# Mutating an antibody Fv against a putative zinc ribbon protein

The target is a putative zinc ribbon domain-containing protein: MEKICQSCGMPMHTTDLMGIDANGYKNEDYCIYCYEEGEFIQDCTMEEMIEHCADFVDEFNKEKTEPITRDQAIALMEAQFPTLKRWR

The starting binder is an antibody Fv: VH: EVQLVESGAEVKKPGSSVKVSCKASGDTFNNYIISWVRQAPGQGLEWMGGILPVAGLDNYAQKFQGRVTITADESTSTAYMELSSLRSEDTAVYYCARRRRRQEGETRSVRALAVWGQGTTVTVSS VL: QSALTQPASVSGSLGQSVTISCTGSSRYISDSNKVSWYQQHPGKAPNLMIYDSTRLSGVSNRFSGSKSGNTASLTISGLQAEDEADYYCSSSLYRSPYVFGGGTKLTVL

Modelled complex:
Amino acid sequence: MEKICQSCGMPMHTTDLMGIDANGYKNEDYCIYCYEEGEFIQDCTMEEMIEHCADFVDEFNKEKTEPITRDQAIALMEAQFPTLKRWR
Amino acid sequence: EVQLVESGAEVKKPGSSVKVSCKASGDTFNNYIISWVRQAPGQGLEWMGGILPVAGLDNYAQKFQGRVTITADESTSTAYMELSSLRSEDTAVYYCARRRRRQEGETRSVRALAVWGQGTTVTVSS
Amino acid sequence: QSALTQPASVSGSLGQSVTISCTGSSRYISDSNKVSWYQQHPGKAPNLMIYDSTRLSGVSNRFSGSKSGNTASLTISGLQAEDEADYYCSSSLYRSPYVFGGGTKLTVL
């Protein structure tokens, strides 16, 4: 099972994408964009995180045969993010 | 204590490229974003882009997309910024900057640019 | 055009207080995000003074930062001659670039 960032939903294909805890070890729950030194980089709301991640839909679409729009990405994240550990 | 030392001043002709280096010392290099910020004479600060060396993740301001390339060499703890197709408007001081490690007694990390290089003056003139 | 709007200049007399404003859309200045303040003297690199409401080590308690709605404010009390400088606000968000305000020149009269 591919690990998914429990804050922003990003797949973490390699350990280089994993966030770093207070002791300098990789965190398997949160990615490098979200988590550093044992704390979240952003103090944003779930809704703010969804809006920010939607700015990167073009990056998400690079590996897809069926690209999605920004609005479709937002809808998918609105369904997914409430299940992530950070937002429960 | 982390320090950032940049390469020396450059004089360039329009249409050429410049590559500025930023050598980090005194702290872990790989886990901190190195940002590049420029300032034209009499003007404000302008973020150009940055790189997270451990993941090789670079990001650029839209204004510079396609003209700027930011790289990092982990073995020398050095970041580089290359700006191509130079114009006279690119005459500026170019800074590298990063945040600092969380310090003893702090309840939250300071996530702003606390550490700055000395700046590299790039002059573009014919 | 800057995403963060600052007055071009402010002035105050020795010993007085001044406040420098920084206004942006809710994307850049909200209850959740952090606004930072930098001081820059001529010919020098910017110096980080304030992160959110926290002064960095070595920064005088004459400097304070606050935020209300979409406006952040830097207040400098007990103005001294060395406070004459350019001041920049900045903000950053998830993977977003750092954004700087246009800068404010403080003149001490």
């Amino acid at each position: 099972m591919e690990k998914i960032c429990q804050s922003c939903g990003m797949p973490m294909h390699t350990t280089d994408l994993m966030g770093i805890d207070a002791n300098g070890y990789k965190n398997e729950d949160y990615c490098i964009y979200c988590y550093e030194e044992g704390e979240f980089i952003q103090d944003c709301t779930m809704e703010e995180m969804i809006e920010h991640c939607a700015d990167f839909v073009d990056e998400f679409n690079k590996e897809k045969t069926e690209p999605i729009t920004r609005d479709q990405a937002i809808a998918l994240m609105e369904a997914q993010f409430p299940t992530l550990k950070r937002w429960r | 204590e982390v320090q950032l030392v940049e390469s020396g001043a450059e004089v360039k002709k329009p249409g050429s490229s410049v590559k500025v280096s930023c050598k980090a010392s005194g702290d872990t290099f790989n886990n901190y974003i190195i940002s590049w910020v420029r300032q034209a004479p009499g003007q404000g600060l302008e973020w150009m882009g940055g790189i997270l060396p451990v993941a090789g993740l670079d990001n650029y301001a839209q204004k510079f997309q396609g003209r700027v390339t930011i790289t990092a060499d982990e073995s020398t703890s050095t970041a580089y910024m290359e700006l191509s197709s130079l114009r006279s408007e690119d005459t500026a001081v170019y800074y590298c900057a990063r945040r600092r490690r969380r310090q003893e007694g702090e309840t939250r990390s300071v996530r702003a640019l606390a550490v700055w290089g000395q700046g590299t003056t790039v002059t573009v003139s014919s | 055009q800057s995403a963060l709007t600052q007055p071009a200049s402010v002035s105050g007399s020795l010993g007085q207080s001044v406040t420098i404003s920084c206004t942006g859309s809710s994307r850049y200045i909200s209850d959740s995000n952090k606004v930072s303040w930098y001081q820059q003297h001529p010919g020098k690199a910017p110096n980080l003074m304030i992160y959110d409401s926290t002064r960095l080590s070595g920064v005088s308690n004459r400097f304070s930062g606050s935020k209300s709605g979409n406006t952040a404010s830097l207040t400098i009390s007990g103005l001294q001659a060395e406070d004459e400088a350019d001041y920049y606000c900045s903000s950053s968000l998830y993977r977003s670039p750092y954004v700087f305000g246009g800068g404010t020149k403080l003149t001490v009269l």

The site spans an acidic loop (Glu36, Glu37, Glu39, Asp43), a helical stretch from Glu48 to Glu59, and a patch around Asp16, Ile20 and Ile32. Binder residues are labelled heavy or light, and all others are the target's. Numbering runs sequentially along each chain, without an antibody scheme.

All structures and outcomes here are computed predictions, unverified by experiment. Each candidate is made from the baseline, the best design so far, which stays unless beaten.

## 1. Heavy Arg101Gln, light Arg95Lys

Heavy Arg101Gln with light Arg95Lys likely makes a looser binder. Heavy Arg101 only grazes Glu37, whereas light Arg95 lies against Tyr33 and Phe56 and pairs with Glu59. Lysine keeps the charge but lacks arginine's flat guanidinium group, which may suit those rings. The new pose is too uncertain to check.

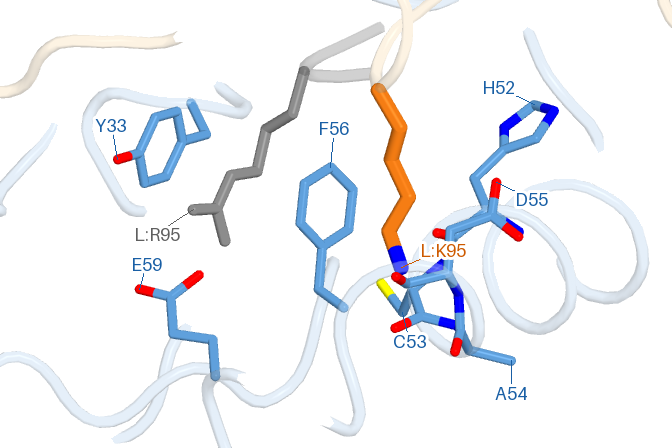
Light Arg95Lys overlaid on the baseline pose, with the old side chain gray, the new orange, and target residues including Tyr33, Phe56 and Glu59 blue. The close-ups each come from a single predicted structure, whose polar contacts are dashed; the text follows the consensus of the predictions, so the two can differ.

## 2. Light Leu93Arg

With light Leu93Arg, predicted affinity falls. This CDR-L3 leucine only brushes Gln42 and His52, and the mutant cannot be placed reliably, so the contacts leave the loss unexplained.

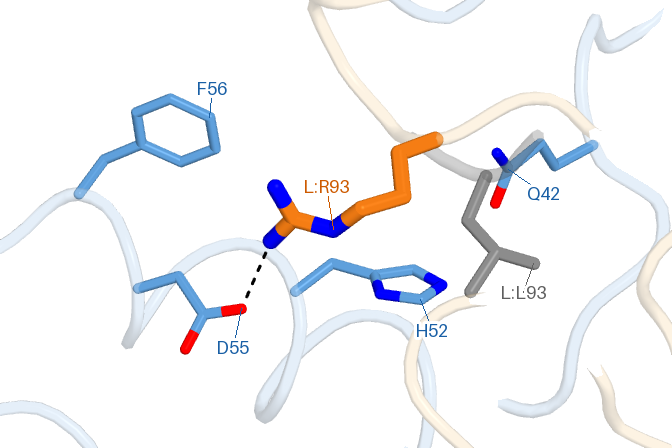
Light Leu93Arg near Gln42, His52 and Asp55.

## 3. Heavy Ala55Asn, heavy Arg108Tyr

Introducing heavy Ala55Asn and heavy Arg108Tyr lowers modelled affinity. Heavy Ala55 hardly reaches Asp16, while heavy Arg108 forms salt bridges with Glu39 and Asp43. Losing that charge is a plausible cause, though no dependable pose emerges.

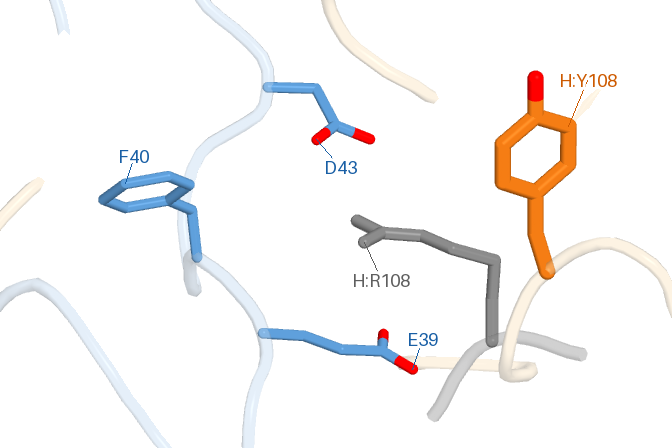
Heavy Arg108Tyr near Glu39 and Asp43.

## 4. Heavy Ala55Arg, heavy Arg102Leu

Computed against the baseline, heavy Ala55Arg with heavy Arg102Leu is negative for binding. Heavy Arg102 pairs with Glu39 and hydrogen-bonds to Glu37 through its own backbone. Leucine cannot keep the ion pair, but with the geometry unresolved, added bulk near Asp16 could also matter.

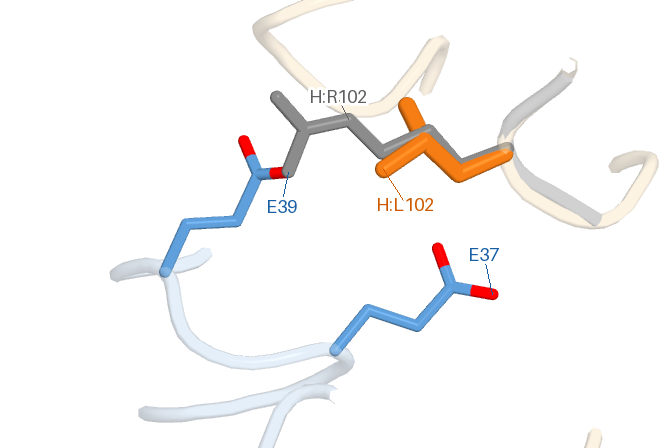
Heavy Arg102Leu overlaid on the baseline pose beside Glu37 and Glu39.

## 5. Heavy Arg99Tyr, light Lys34Tyr

Heavy Arg99Tyr plus light Lys34Tyr is predicted to loosen binding. Heavy Arg99 bridges to Glu36 and Glu37, and light Lys34 to Asp43. The new contacts are uncertain, but neutral tyrosines presumably complement the acidic loop less well.

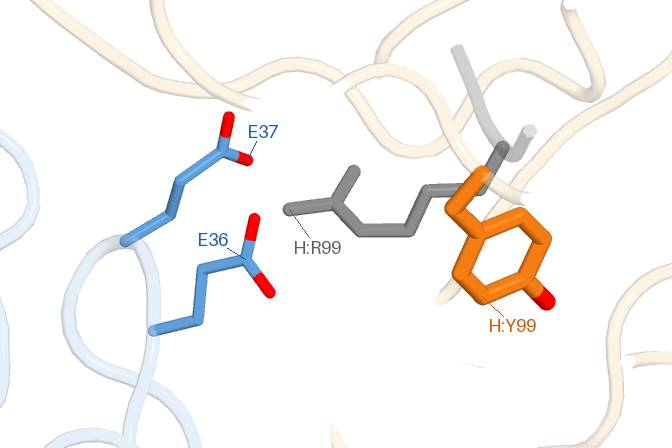
Heavy Arg99Tyr near Glu36 and Glu37.

## 6. Heavy Arg111His

The binder takes heavy Arg111His, and its expected affinity falls. The arginine pairs with Glu36 and Glu39, hydrogen-bonds to the Glu36 backbone and rests on Ile41. Shorter, mostly neutral histidine may not replace those polar contacts here, although its placement is unclear.

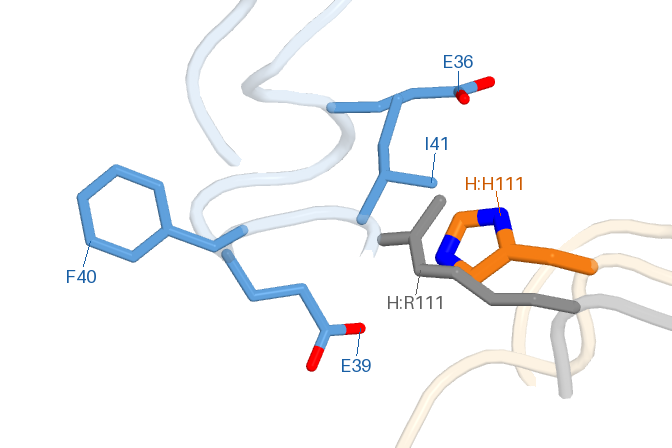
Heavy Arg111His near Glu36, Glu39 and Ile41.

## 7. Heavy Asn31Arg

Introducing heavy Asn31Arg greatly raises predicted affinity. In CDR-H1, asparagine simply rests against Ile20. Arginine lies along Ile20 and Ile32 and hydrogen-bonds to the backbones of Asp16 and Met18. Nearby, heavy Leu52 gains contact with Tyr33, and heavy Val54 with Asp16. A long aliphatic stem tipped with hydrogen-bond donors seems to suit this patch, despite the like charge of Lys26. This becomes the baseline.

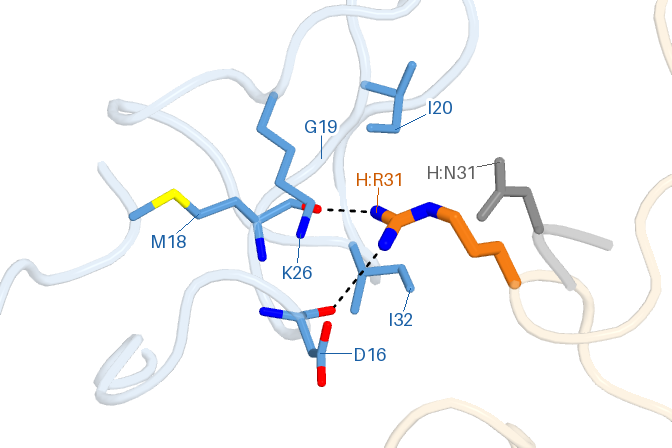
Heavy Asn31Arg near Asp16, Met18, Ile20 and Ile32.

## 8. Light Arg27Gln, light Ser92Thr

For light Arg27Gln with light Ser92Thr, the computed outcome is strongly negative. Glutamine escapes a like charge at Arg70 but gives up the Asp55 salt bridge, and heavy Arg31 loses its bond to Asp16. Light position 92 has no stable contact either way, so the lost charge is the likelier cause.

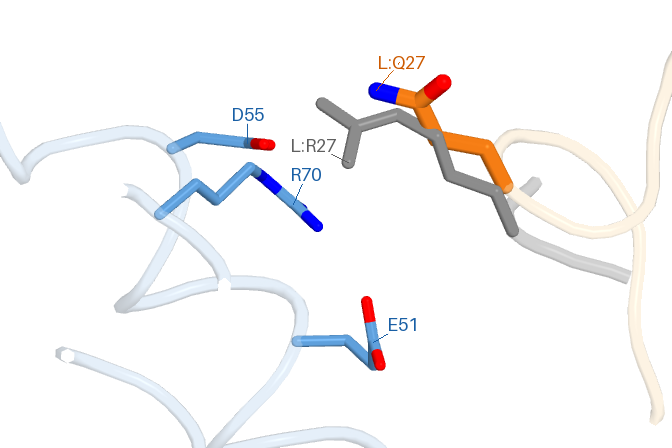
Light Arg27Gln near Glu51, Asp55 and Arg70.

## 9. Light Ser32Arg, light Arg95His

Light Ser32Arg with light Arg95His likely makes a far looser binder. Light Ser32 sits against Cys44 and hydrogen-bonds to Glu48, where arginine may be too large. Histidine probably forfeits light Arg95's salt bridge to Glu59. No trustworthy pose supports either explanation.

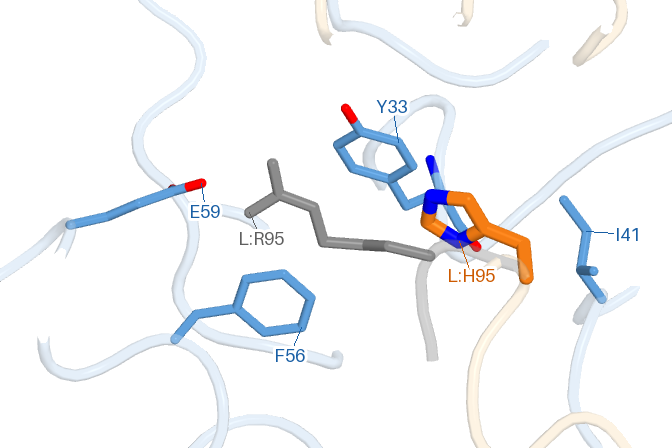
Light Arg95His overlaid on the baseline pose beside Tyr33, Phe56 and Glu59.

## 10. Heavy Leu57Asp, light Leu93Arg

With heavy Leu57Asp and light Leu93Arg, modelled affinity rises. Heavy Asp57 keeps leucine's contact with Tyr33 and adds a hydrogen bond to it, despite nearby Glu59. Light Arg93 turns a marginal contact into salt bridges with Glu51 and Asp55, packing against His52 and a backbone bond to Gln42.

Light Leu93Arg alone loses in candidate 2, so its value may depend on heavy Asp57 or heavy Arg31. Both new mutations carry forward.

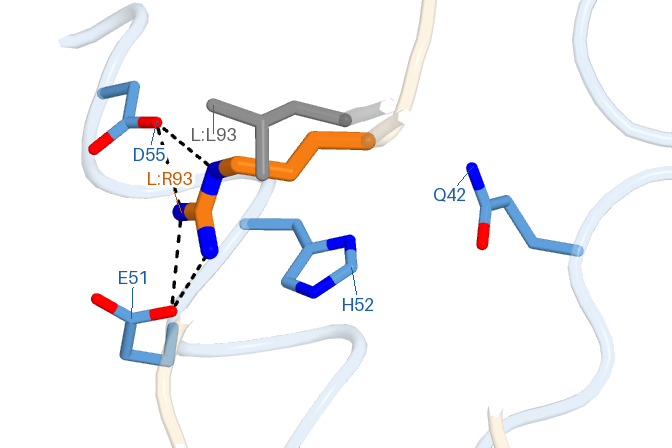
Light Leu93Arg near Gln42, Glu51, His52 and Asp55.

## 11. Heavy Arg31Ser, heavy Tyr32His

Introducing heavy Arg31Ser and heavy Tyr32His sharply lowers predicted affinity. Serine loses the backbone bonds to Asp16 and Met18 and only skims Ile32. Heavy His32 gains a hydrogen bond to Glu36, which tyrosine scarcely reaches, but apparently cannot compensate.

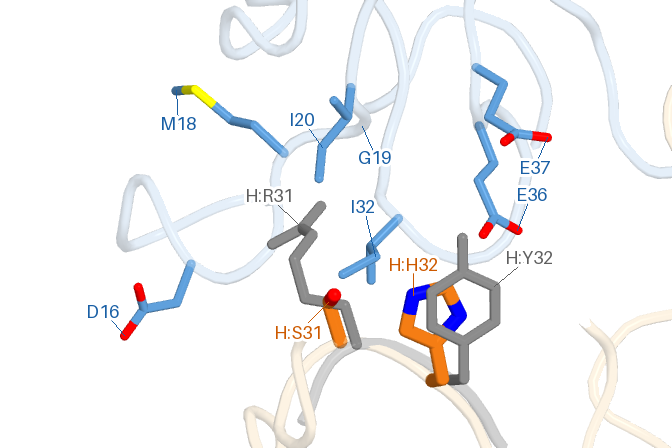
Heavy Arg31Ser and heavy Tyr32His near Asp16, Met18, Ile32 and Glu36.

## 12. Heavy Arg31Phe, light Ser30Lys

Heavy Arg31Phe with light Ser30Lys computes as strongly negative for binding. Phenylalanine could cover Ile20 and Ile32 but cannot donate arginine's hydrogen bonds, while lysine replaces a serine bonded to Glu48. Without a settled pose, either could be responsible.

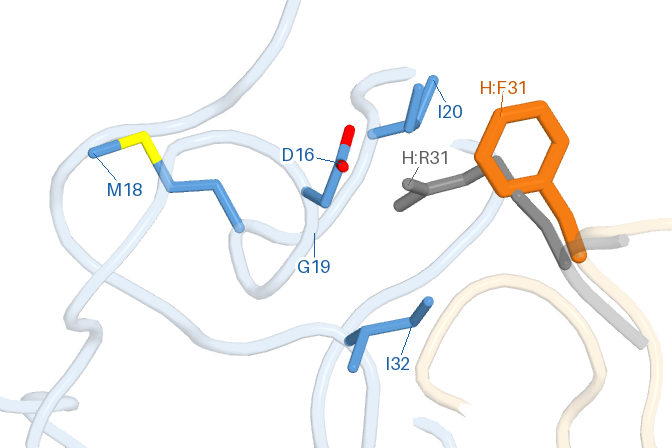
Heavy Arg31Phe overlaid on the baseline pose beside Asp16, Met18, Ile20 and Ile32.

## 13. Light Arg27Leu, light Tyr94Arg

Light Arg27Leu plus light Tyr94Arg is expected to loosen binding greatly. Light Tyr94 occupies a largely hydrophobic pocket of Cys8, Tyr33, Cys34, Met49, His52, Cys53 and Phe56. Arginine leaves it for Glu37, plausibly because burying a charge is costly. Light Leu27 also loses the salt bridges to Glu51 and Asp55.

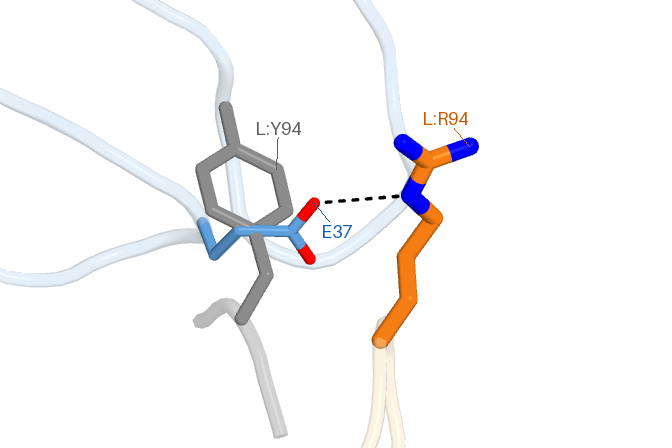
Light Tyr94Arg near Glu37, with the old binder overlaid on the new pose.

## 14. Heavy Ser109Arg, light Tyr94Trp

After heavy Ser109Arg and light Tyr94Trp, computed affinity falls. Tryptophan fills the same pocket but loses tyrosine's backbone bond to His52. Heavy Arg109 forms salt bridges with Glu37 and Glu39, serine's hydrogen-bond partners, while heavy Arg108 loses Glu39. The adjacent arginines may compete.

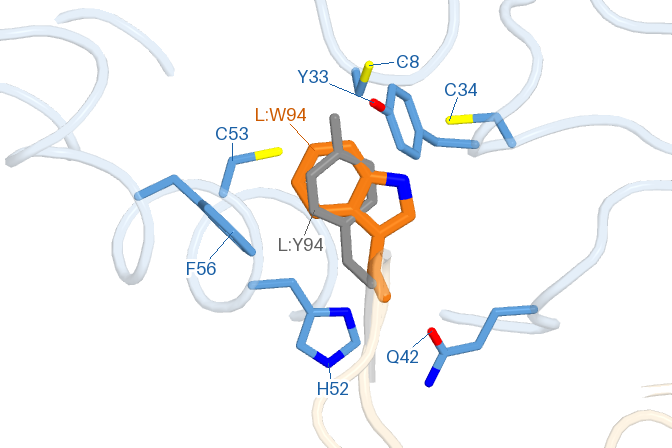
Light Tyr94Trp near Cys8, Tyr33, His52 and Phe56.

## 15. Heavy Tyr32His, heavy Val54His

Introducing heavy Tyr32His and heavy Val54His greatly lowers expected affinity. Heavy Tyr32 only grazes Glu36 and Glu37, and heavy Val54 leans on Asp16. These modest contacts do not explain so large a drop, and the mutant's pose is unreliable.

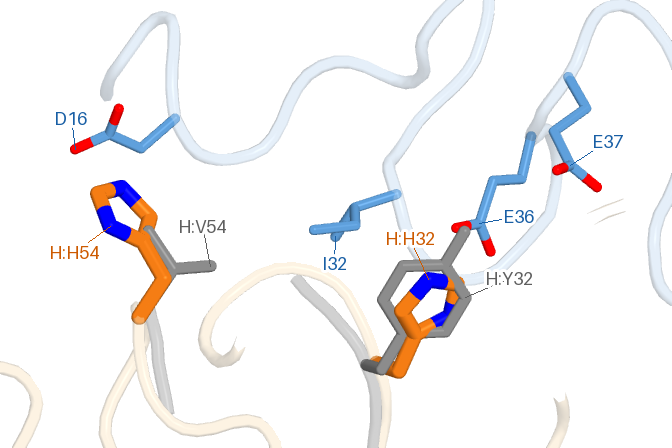
Heavy Val54His and heavy Tyr32His overlaid on the baseline pose beside Asp16, Ile32, Glu36 and Glu37.

## 16. Light Lys34Trp, light Tyr94Trp

Computed against the baseline, light Lys34Trp with light Tyr94Trp is negative for binding. Light Trp94 keeps the pocket, hydrogen-bonding to Tyr33 and Gln42 instead of His52. However, Asp43 loses its salt bridges to light Lys34 and heavy Arg108, and light Arg93 releases Glu51, which may account for the decline.

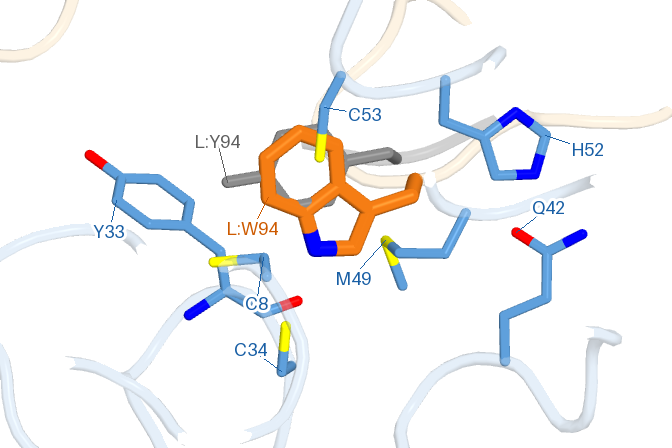
Light Tyr94Trp near Tyr33, Gln42, Met49 and His52.

## 17. Heavy Ser109Leu, heavy Arg111His

Heavy Ser109Leu with heavy Arg111His is predicted to make a tighter binder. Leucine keeps serine's backbone bond to Glu39 and trades side-chain hydrogen bonds for packing along Glu36, Glu37 and Glu39. Histidine stays against Ile41 but drops arginine's salt bridges to Glu39 and Asp43.

Since heavy Arg111His alone loses in candidate 6, leucine covering the glutamates' aliphatic stems may supply the gain, though the backgrounds differ. Both mutations are kept.

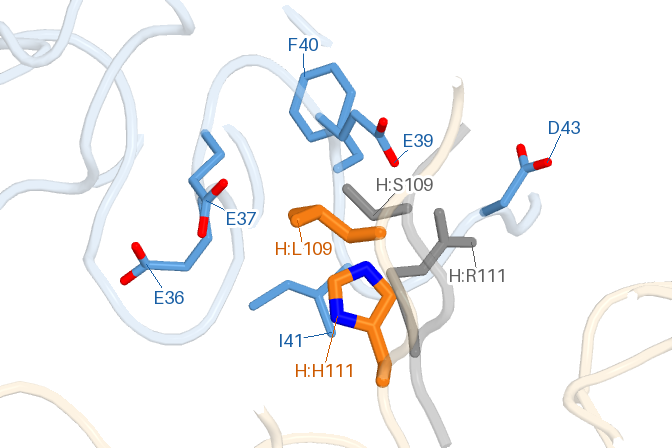
Heavy Ser109Leu and heavy Arg111His near Glu36, Glu37, Glu39 and Ile41.

## What this target wants

Candidate 17 is the best overall, predicted to bind far better than the start. It carries heavy Asn31Arg, Leu57Asp, Ser109Leu and Arg111His, plus light Leu93Arg: VH: EVQLVESGAEVKKPGSSVKVSCKASGDTFNRYIISWVRQAPGQGLEWMGGILPVAGDDNYAQKFQGRVTITADESTSTAYMELSSLRSEDTAVYYCARRRRRQEGETRLVHALAVWGQGTTVTVSS VL: QSALTQPASVSGSLGQSVTISCTGSSRYISDSNKVSWYQQHPGKAPNLMIYDSTRLSGVSNRFSGSKSGNTASLTISGLQAEDEADYYCSSSRYRSPYVFGGGTKLTVL

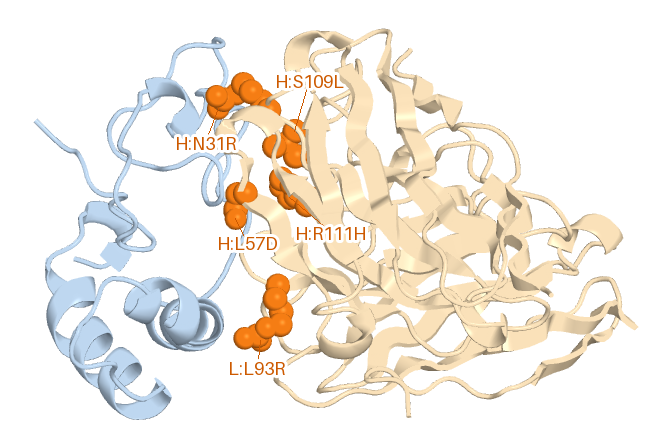
The final complex, with the target pale blue, the binder pale orange and changed side chains as orange spheres.

The predictions favor positive side chains facing the acidic surfaces: heavy Arg99, heavy Arg102, heavy Arg108 and light Lys34 at the loop, and light Arg27, Arg93 and Arg95 along the helix. They also favor aromatic light Tyr94 in the hydrophobic pocket and a long hydrogen-bond donor at heavy 31, where arginine is the only gain isolated by a single mutation. Heavy Asp57 with light Arg93, and heavy Leu109 with heavy His111, are supported only as pairs.

Designs that neutralize established salt bridges, put arginine or tryptophan at light 94, or enlarge light Ser30 or Ser32 generally fare worse in the model, though mostly alongside another mutation. Avoid adding charge indiscriminately: at heavy 109, amid glutamates, the favored design carries leucine.